Client: The target is the KTSC domain containing protein: MTIKVNYANGDNTTTRFNGTVQEATAYYVGKVFNIGIVSDNLQKCNSIEVVEGESEQTTHFKAREQEIKNSYLVKPQDEQYVIMQKDFYFSEVLNDYQEYWTLYRPYKTLKGAISALKKIVDQHFPEKYFTPDNSIDDFIKSMVQ

The starting minibinder is: MEIRPLPGGRYEVPVRADSVSPATIRAVLRAARRLAREELGLLGEAERLRVRIRQPDGFSLIVPATIEVN

Computed backbone of the complex, before any changes:
């Protein structure tokens, strides 16, 4: 089964657990884990939630789909077609990261830009993730202006 | 987990996450900036951090981030 592990600081992780809900509860709840991303961060697990099977995997890949769709676009510029990539900078005024679009690469033709974008997208998904019924062409339509 | 230098004066911060979400991306970037500021002395320079989010399925998302000079 797949579970969401909630921690005292409001963070969570999602993991597979080979066992029952009761066993997962006994393993996680009330225990301290290192959830540090860059440095150590010891947090107590407050609770777990069962995120079952296909639903959890679907949520994982759908989140990745949205992140990739929000990270690249193709637009016409100066008689060419450019792939733009989302980047982040730290705003001291807002004391947080802000996003902006930067030039990744220009292409002479729309077909060339689309071909390159497909290669970029494929790198983020398993082999055969896109099928005739869920094609990469349909996926990238929203990324082409 | 440690910051790794890259060619061209950039740095890579490898991190682990079970999922990718906008909230996770911002949290990772805040942590990377804190580390760069406090442990590497990079605050106040225009630098790019590459954050590599490694997932259990073996795939990664690279998130570039720029630290601006005031």
């Amino acid at each position: 089964m797949t579970i969401k592990v909630n921690y005292a600081n409001g963070d969570n992780t999602t993991t597979r657990f080979n066992g029952t809900v009761q066993e997962a509860t006994a393993y996680y709840v009330g225990k301290v884990f290192n959830i540090g991303i860059v440095s150590d961060n010891l947090q107590k697990c407050n609770s777990i939630e069962v995120v079952e099977g296909e639903s959890e995997q679907t949520t994982h890949f759908k989140a990745r789909e949205q992140e990739i769709k929000n990270s690249y676009l193709v637009k016409p510029q100066d008689e060419q077609y450019v792939i733009m990539q989302k980047d982040f900078y730290f705003s001291e005024v807002l004391n947080d990261y802000q996003e902006y679009w930067t030039l990744y690469r220009p292409y002479k033709t729309l077909k060339g830009a689309i071909s390159a974008l497909k290669k970029i997208v494929d790198q983020h998904f398993p082999e055969k993730y896109f099928t005739p019924d869920n094609s990469i062409d349909d996926f990238i339509k929203s990324m082409v202006q | 987990m440690e910051i790794r230098p890259l060619p061209g004066g950039r740095y890579e911060v490898p991190v682990r996450a079970d999922s990718v979400s906008p909230a996770t991306i911002r949290a990772v970037l805040r942590a990377a900036r804190r580390l760069a500021r406090e442990e590497l002395g990079l605050l106040g320079e225009a630098e790019r951090l590459r954050v590599r989010i490694r997932q259990p399925d073996g795939f990664s998302l690279i998130v570039p981030a720029t630290i601006e000079v005031n």

Consultant: All structures and binding outcomes here are computed predictions, not measurements.

Client: The first candidate mutates the binder from R to H at position 33 and A to P at 46. Helix residue R33 touches target F90 and Y97 and salt-bridges E92; loop residue A46 has no stable contact.

Consultant: It ranks lower than the starting design. No reliable pose emerges, so neither mutation can be singled out.

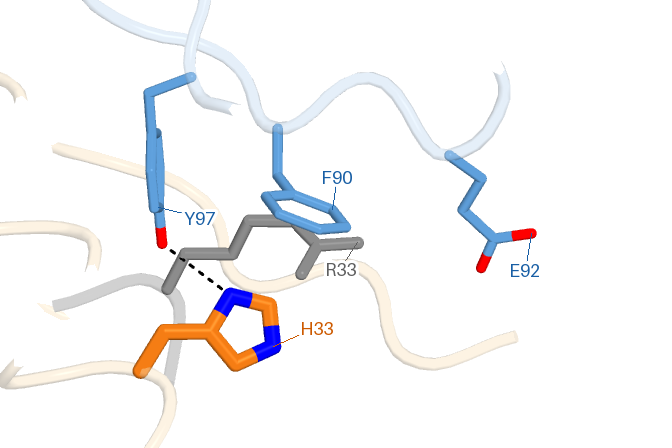
R to H at position 33 near target F90, E92 and Y97, with old side chains gray, new ones orange and target residues blue. In every panel, a dashed line is a polar contact in that particular model; the text counts only contacts that most of the models share.

Client: What about R to H at position 33 with P to R at 22 and E to R at 47? Helix residue P22 grazes target E67, while strand residue E47 has no lasting contact.

Consultant: This far outperforms the start in silico and becomes the parent, the design to build on. R22 salt-bridges target E67 and E99, despite nearby positive K86. H33 retains the aromatic packing and hydrogen-bonds to target Y97; R47 stays unengaged. The new charge pairing plausibly helps, though no mutation is isolated.

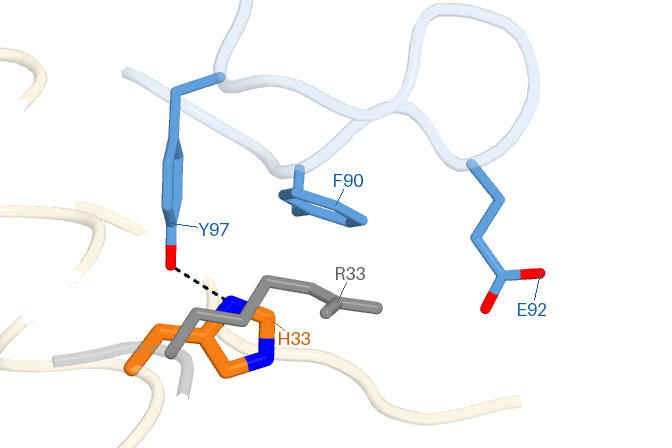
R to H at position 33, with target F90, E92 and Y97.

Client: Next come L to F at position 29, R to E at 48 and D to M at 57. L29 rests against target F88 and Y97, R48 pairs with D87, and D57 pairs with R64 and touches P126.

Consultant: It ranks far below the parent, without a dependable pose. Removing salt-bridge partners and placing an acid near target D87 could both hurt.

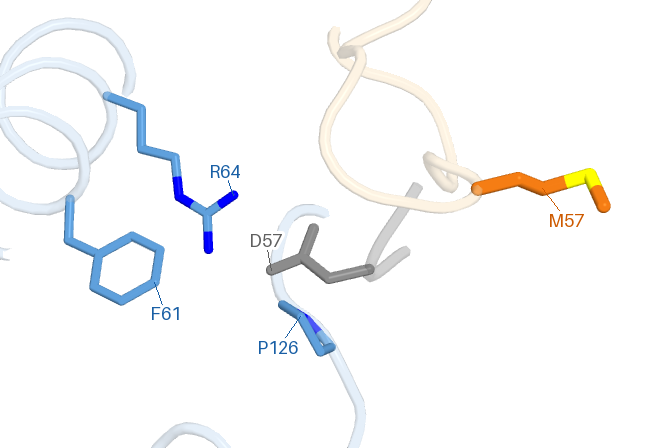
D to M at position 57, laid onto the parent's pose, with target F61, R64 and P126.

Client: And L to M at position 29, where leucine meets those target rings, with F to L at 59? Strand residue F59 lies against target R64, I68 and F125.

Consultant: The candidate underperforms heavily in silico, and its placement is uncertain. Both replacements are hydrophobic, so shape may matter beyond greasiness.

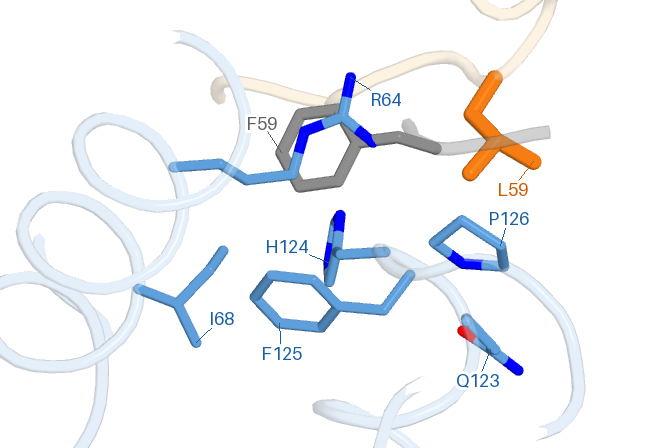
F to L at position 59, with target R64, I68, F125 and P126.

Client: Take R to Q at position 22, Q to F at 55 and P to L at 64. R22 bridges target E67 and E99, Q55 hydrogen-bonds to R64, and P64 touches D87 and bonds to F88 backbone to backbone.

Consultant: It ranks much lower, with no trustworthy pose. Glutamine cannot form salt bridges, and leucine lacks proline's rigidity; either might contribute.

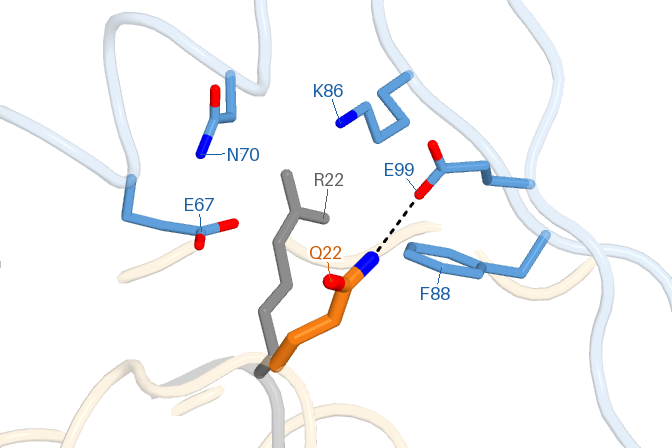
R to Q at position 22, with target E67, K86 and E99.

Client: How about L to P at position 42, a loop site with no stable contact, and V to L at 63, on the strand against target F88?

Consultant: This ranks higher, and both mutations enter the parent. L63 still meets target F88, P42 stays unengaged, and binder L61 gains packing with target E67. The longer leucine may fit better, or proline may stiffen the loop.

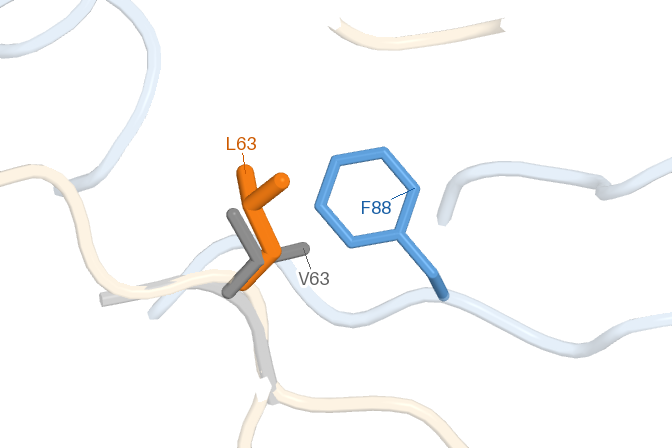
V to L at position 63, with target F88.

Client: Now A to P at position 46, which lacks a partner, and Q to I at 55, which hydrogen-bonds to target R64?

Consultant: The pair underperforms the parent in silico. P46 finds no stable contact, and I55 only brushes target R64. Isoleucine's side chain cannot accept a hydrogen bond, a likely cost.

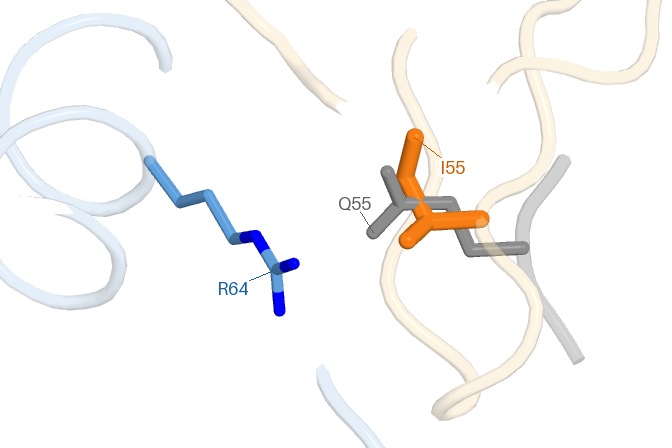
Q to I at position 55 near target R64, with the parent laid onto the new pose.

Client: Suppose A to P at position 46 comes with T to V at 24 in the helix and L to F at 49 in a strand. None of the old residues holds a steady target contact.

Consultant: That outperforms the parent in silico and replaces it. P46 now rests on target Y89, and binder E68 gains a backbone bond with target F90. V24 and F49 remain unengaged but might adjust the fold. Since P46 also appears in lower-ranking candidates, any benefit seems to depend on context.

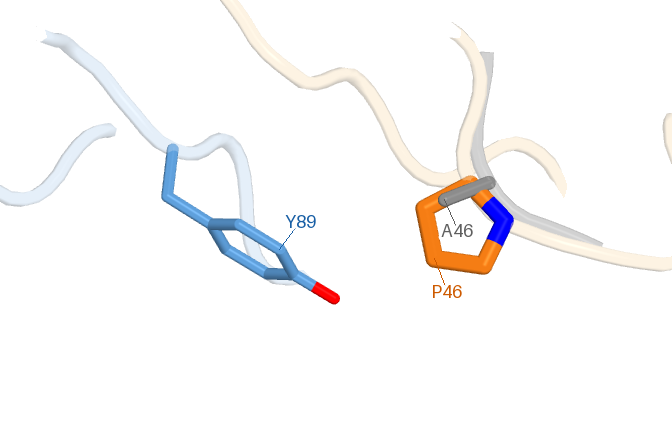
A to P at position 46 near target Y89, with the parent laid onto the new pose.

Client: What of L to V at position 63 and P to A at 64? L63 touches target F88; P64 touches Q85 and D87 and bonds to F88's backbone.

Consultant: The ranking falls sharply. The binder adopts a different pose, with both positions disengaged. Earlier parents accommodate V63, which casts suspicion on losing the proline.

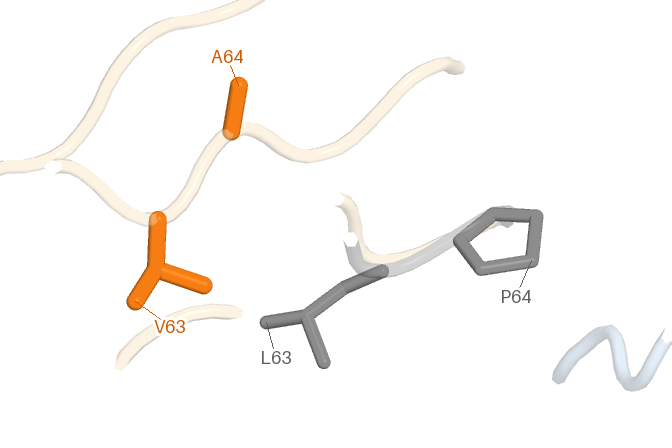
L to V at position 63 and P to A at 64, with the parent laid onto the new pose.

Client: Consider S to K at position 21, V to L at 28 and L to K at 61. S21 skims target E67, L61 lies against it, and V28 has no regular partner.

Consultant: It ranks far lower. The pose shifts, and K61 salt-bridges target E67 while binder R22 loses that bridge; K21 and L28 are unengaged. The lysine may compete with R22.

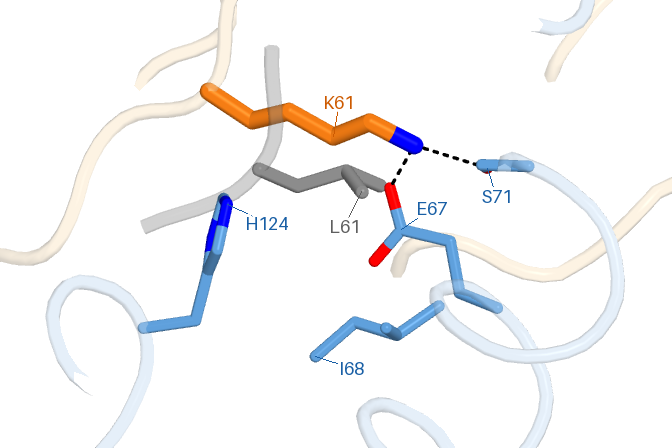
L to K at position 61, with target E67, I68, S71 and H124.

Client: And R to Q at position 48 with D to N at 57? The old residues pair with target D87 and R64, respectively.

Consultant: In silico, this underperforms by a wide margin. Neither amide keeps a stable contact, and the binder shifts. Polarity without charge appears insufficient at one or both sites.

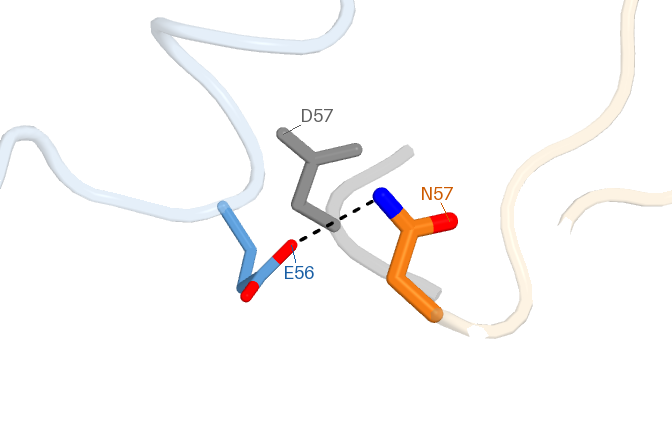
D to N at position 57 near target E56, with the parent laid onto the new pose.

Client: Then A to H at position 27, A to E at 65 and I to L at 67? A27 has no steady partner, A65 grazes target D87, F88 and Y97, and I67 rests on F90.

Consultant: It ranks much lower and yields no credible pose. Glutamate might crowd that space or repel target D87, but the cause is unresolved.

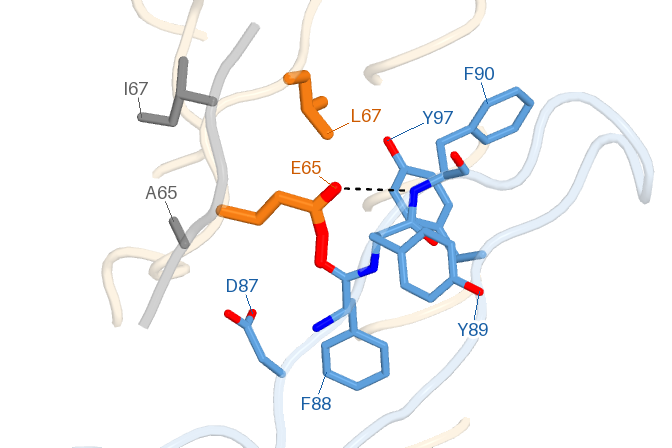
A to E at position 65 and I to L at 67, with target D87, F88, F90 and Y97.

Client: What about D to G at position 18, R to K at 48 and I to T at 67? Loop residue D18 brushes target H60, R48 pairs with D87, and I67 meets F90.

Consultant: This lands far lower in the ranking. In a shifted pose, G18's backbone bonds to target H60, K48 loses the bridge, and T67 hardly reaches F90. Arginine's reach and isoleucine's hydrophobic bulk may both matter.

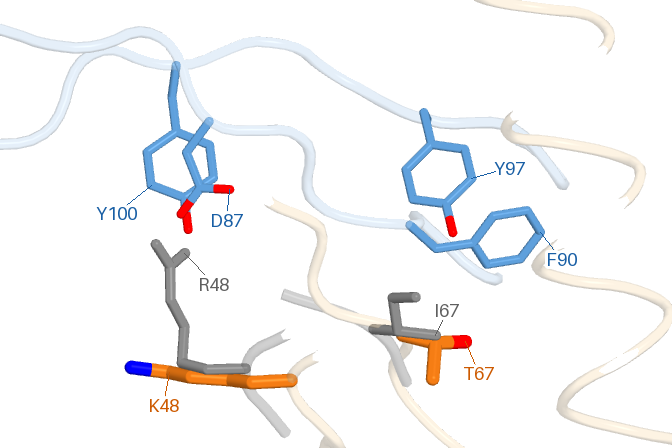
R to K at position 48 and I to T at 67, with target D87 and F90.

Client: How do P to T at position 46 and P to G at 64 fare? P46 rests on target Y89, and P64 on Q85 and D87.

Consultant: They underperform markedly in silico. The pose moves and both lose their packing, although G64 keeps the backbone bond to target F88. The proline rings probably supply contact surface and rigidity.

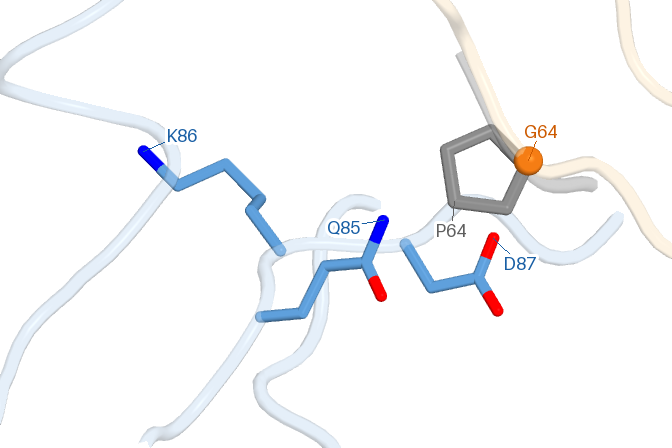
P to G at position 64, with target Q85, K86 and D87.

Client: Take F to W at position 59, L to K at 61 and I to D at 62. F59 touches target R64, I68 and F125, L61 touches E67, and I62 touches H124.

Consultant: The candidate ranks far lower. The binder shifts: W59 trades target I68 and F125 for P126, and D62 disengages. K61 again pairs with target E67 as binder R22 lets go, consistent with competition.

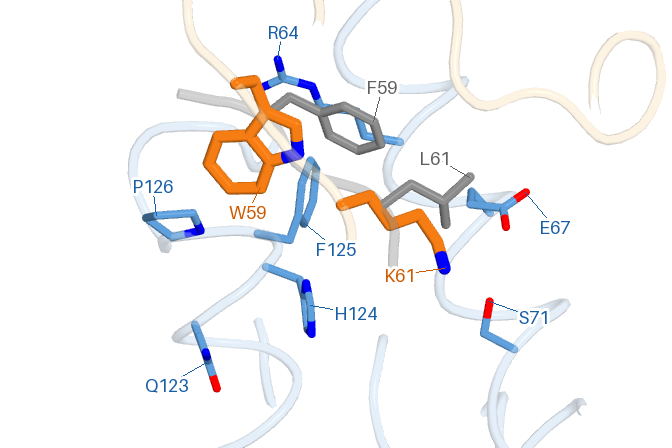
F to W at position 59 and L to K at 61 near target R64, E67 and F125, with the parent laid onto the new pose.

Client: And Q to F at position 55 with E to A at 68? Q55 hydrogen-bonds to target R64; loop residue E68 bonds to Y89 and the backbones of F90 and E92.

Consultant: It ranks lower than the parent. F55 leans on target R64, while A68 merely skims Y89, F90 and E92. Packing apparently fails to replace the lost hydrogen bonds.

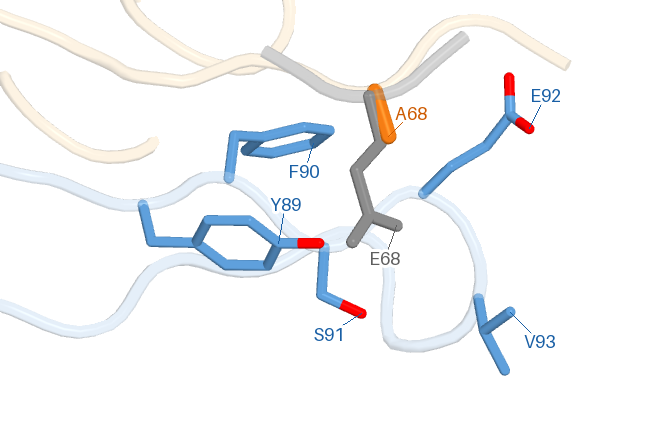
E to A at position 68, with target Y89, F90, S91 and E92.

Client: Which design comes out best?

Consultant: The parent carrying R22, V24, H33, P42, P46, R47, F49 and L63, which ranks far above the start with a confidently predicted interface: MEIRPLPGGRYEVPVRADSVSRAVIRAVLRAAHRLAREELGPLGEPRRFRVRIRQPDGFSLILPATIEVN

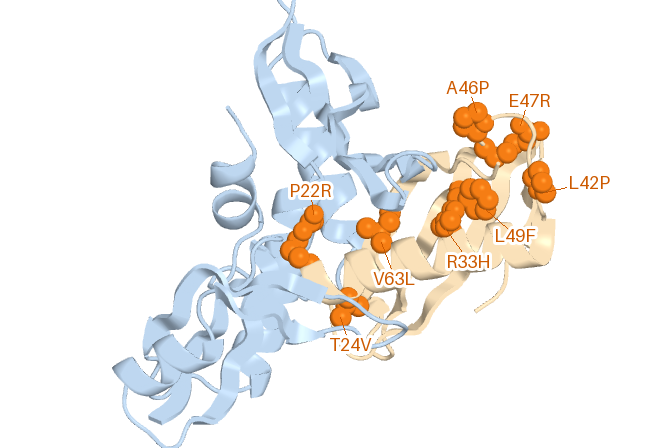
The final complex, target pale blue and binder pale orange, with side chains that differ from the start as orange spheres.

Client: What does this target want from a binder?

Consultant: The predictions favor a strand whose backbone pairs with target F88 and F90 through binder P64 and T66, extended by E68, and with target H124 through S60. They favor well-fitted hydrophobic side chains: binder L29, L63 and I67 against target F88, Y97 and F90, F59 against I68 and F125, and P46 against Y89.

Around these, they favor binder arginines facing target acids: R22 to E67 and E99, R26 and R30 to D96, R37 to E92, and R48 to D87. Target R64 suits binder D57 and Q55.

They disfavor removing those charges, replacing binder P64, reshaping L29, F59 or I67, putting lysine at 61, and losing hydrogen bonds at 55 and 68. Because mutations come in groups, each single-position preference remains an inference.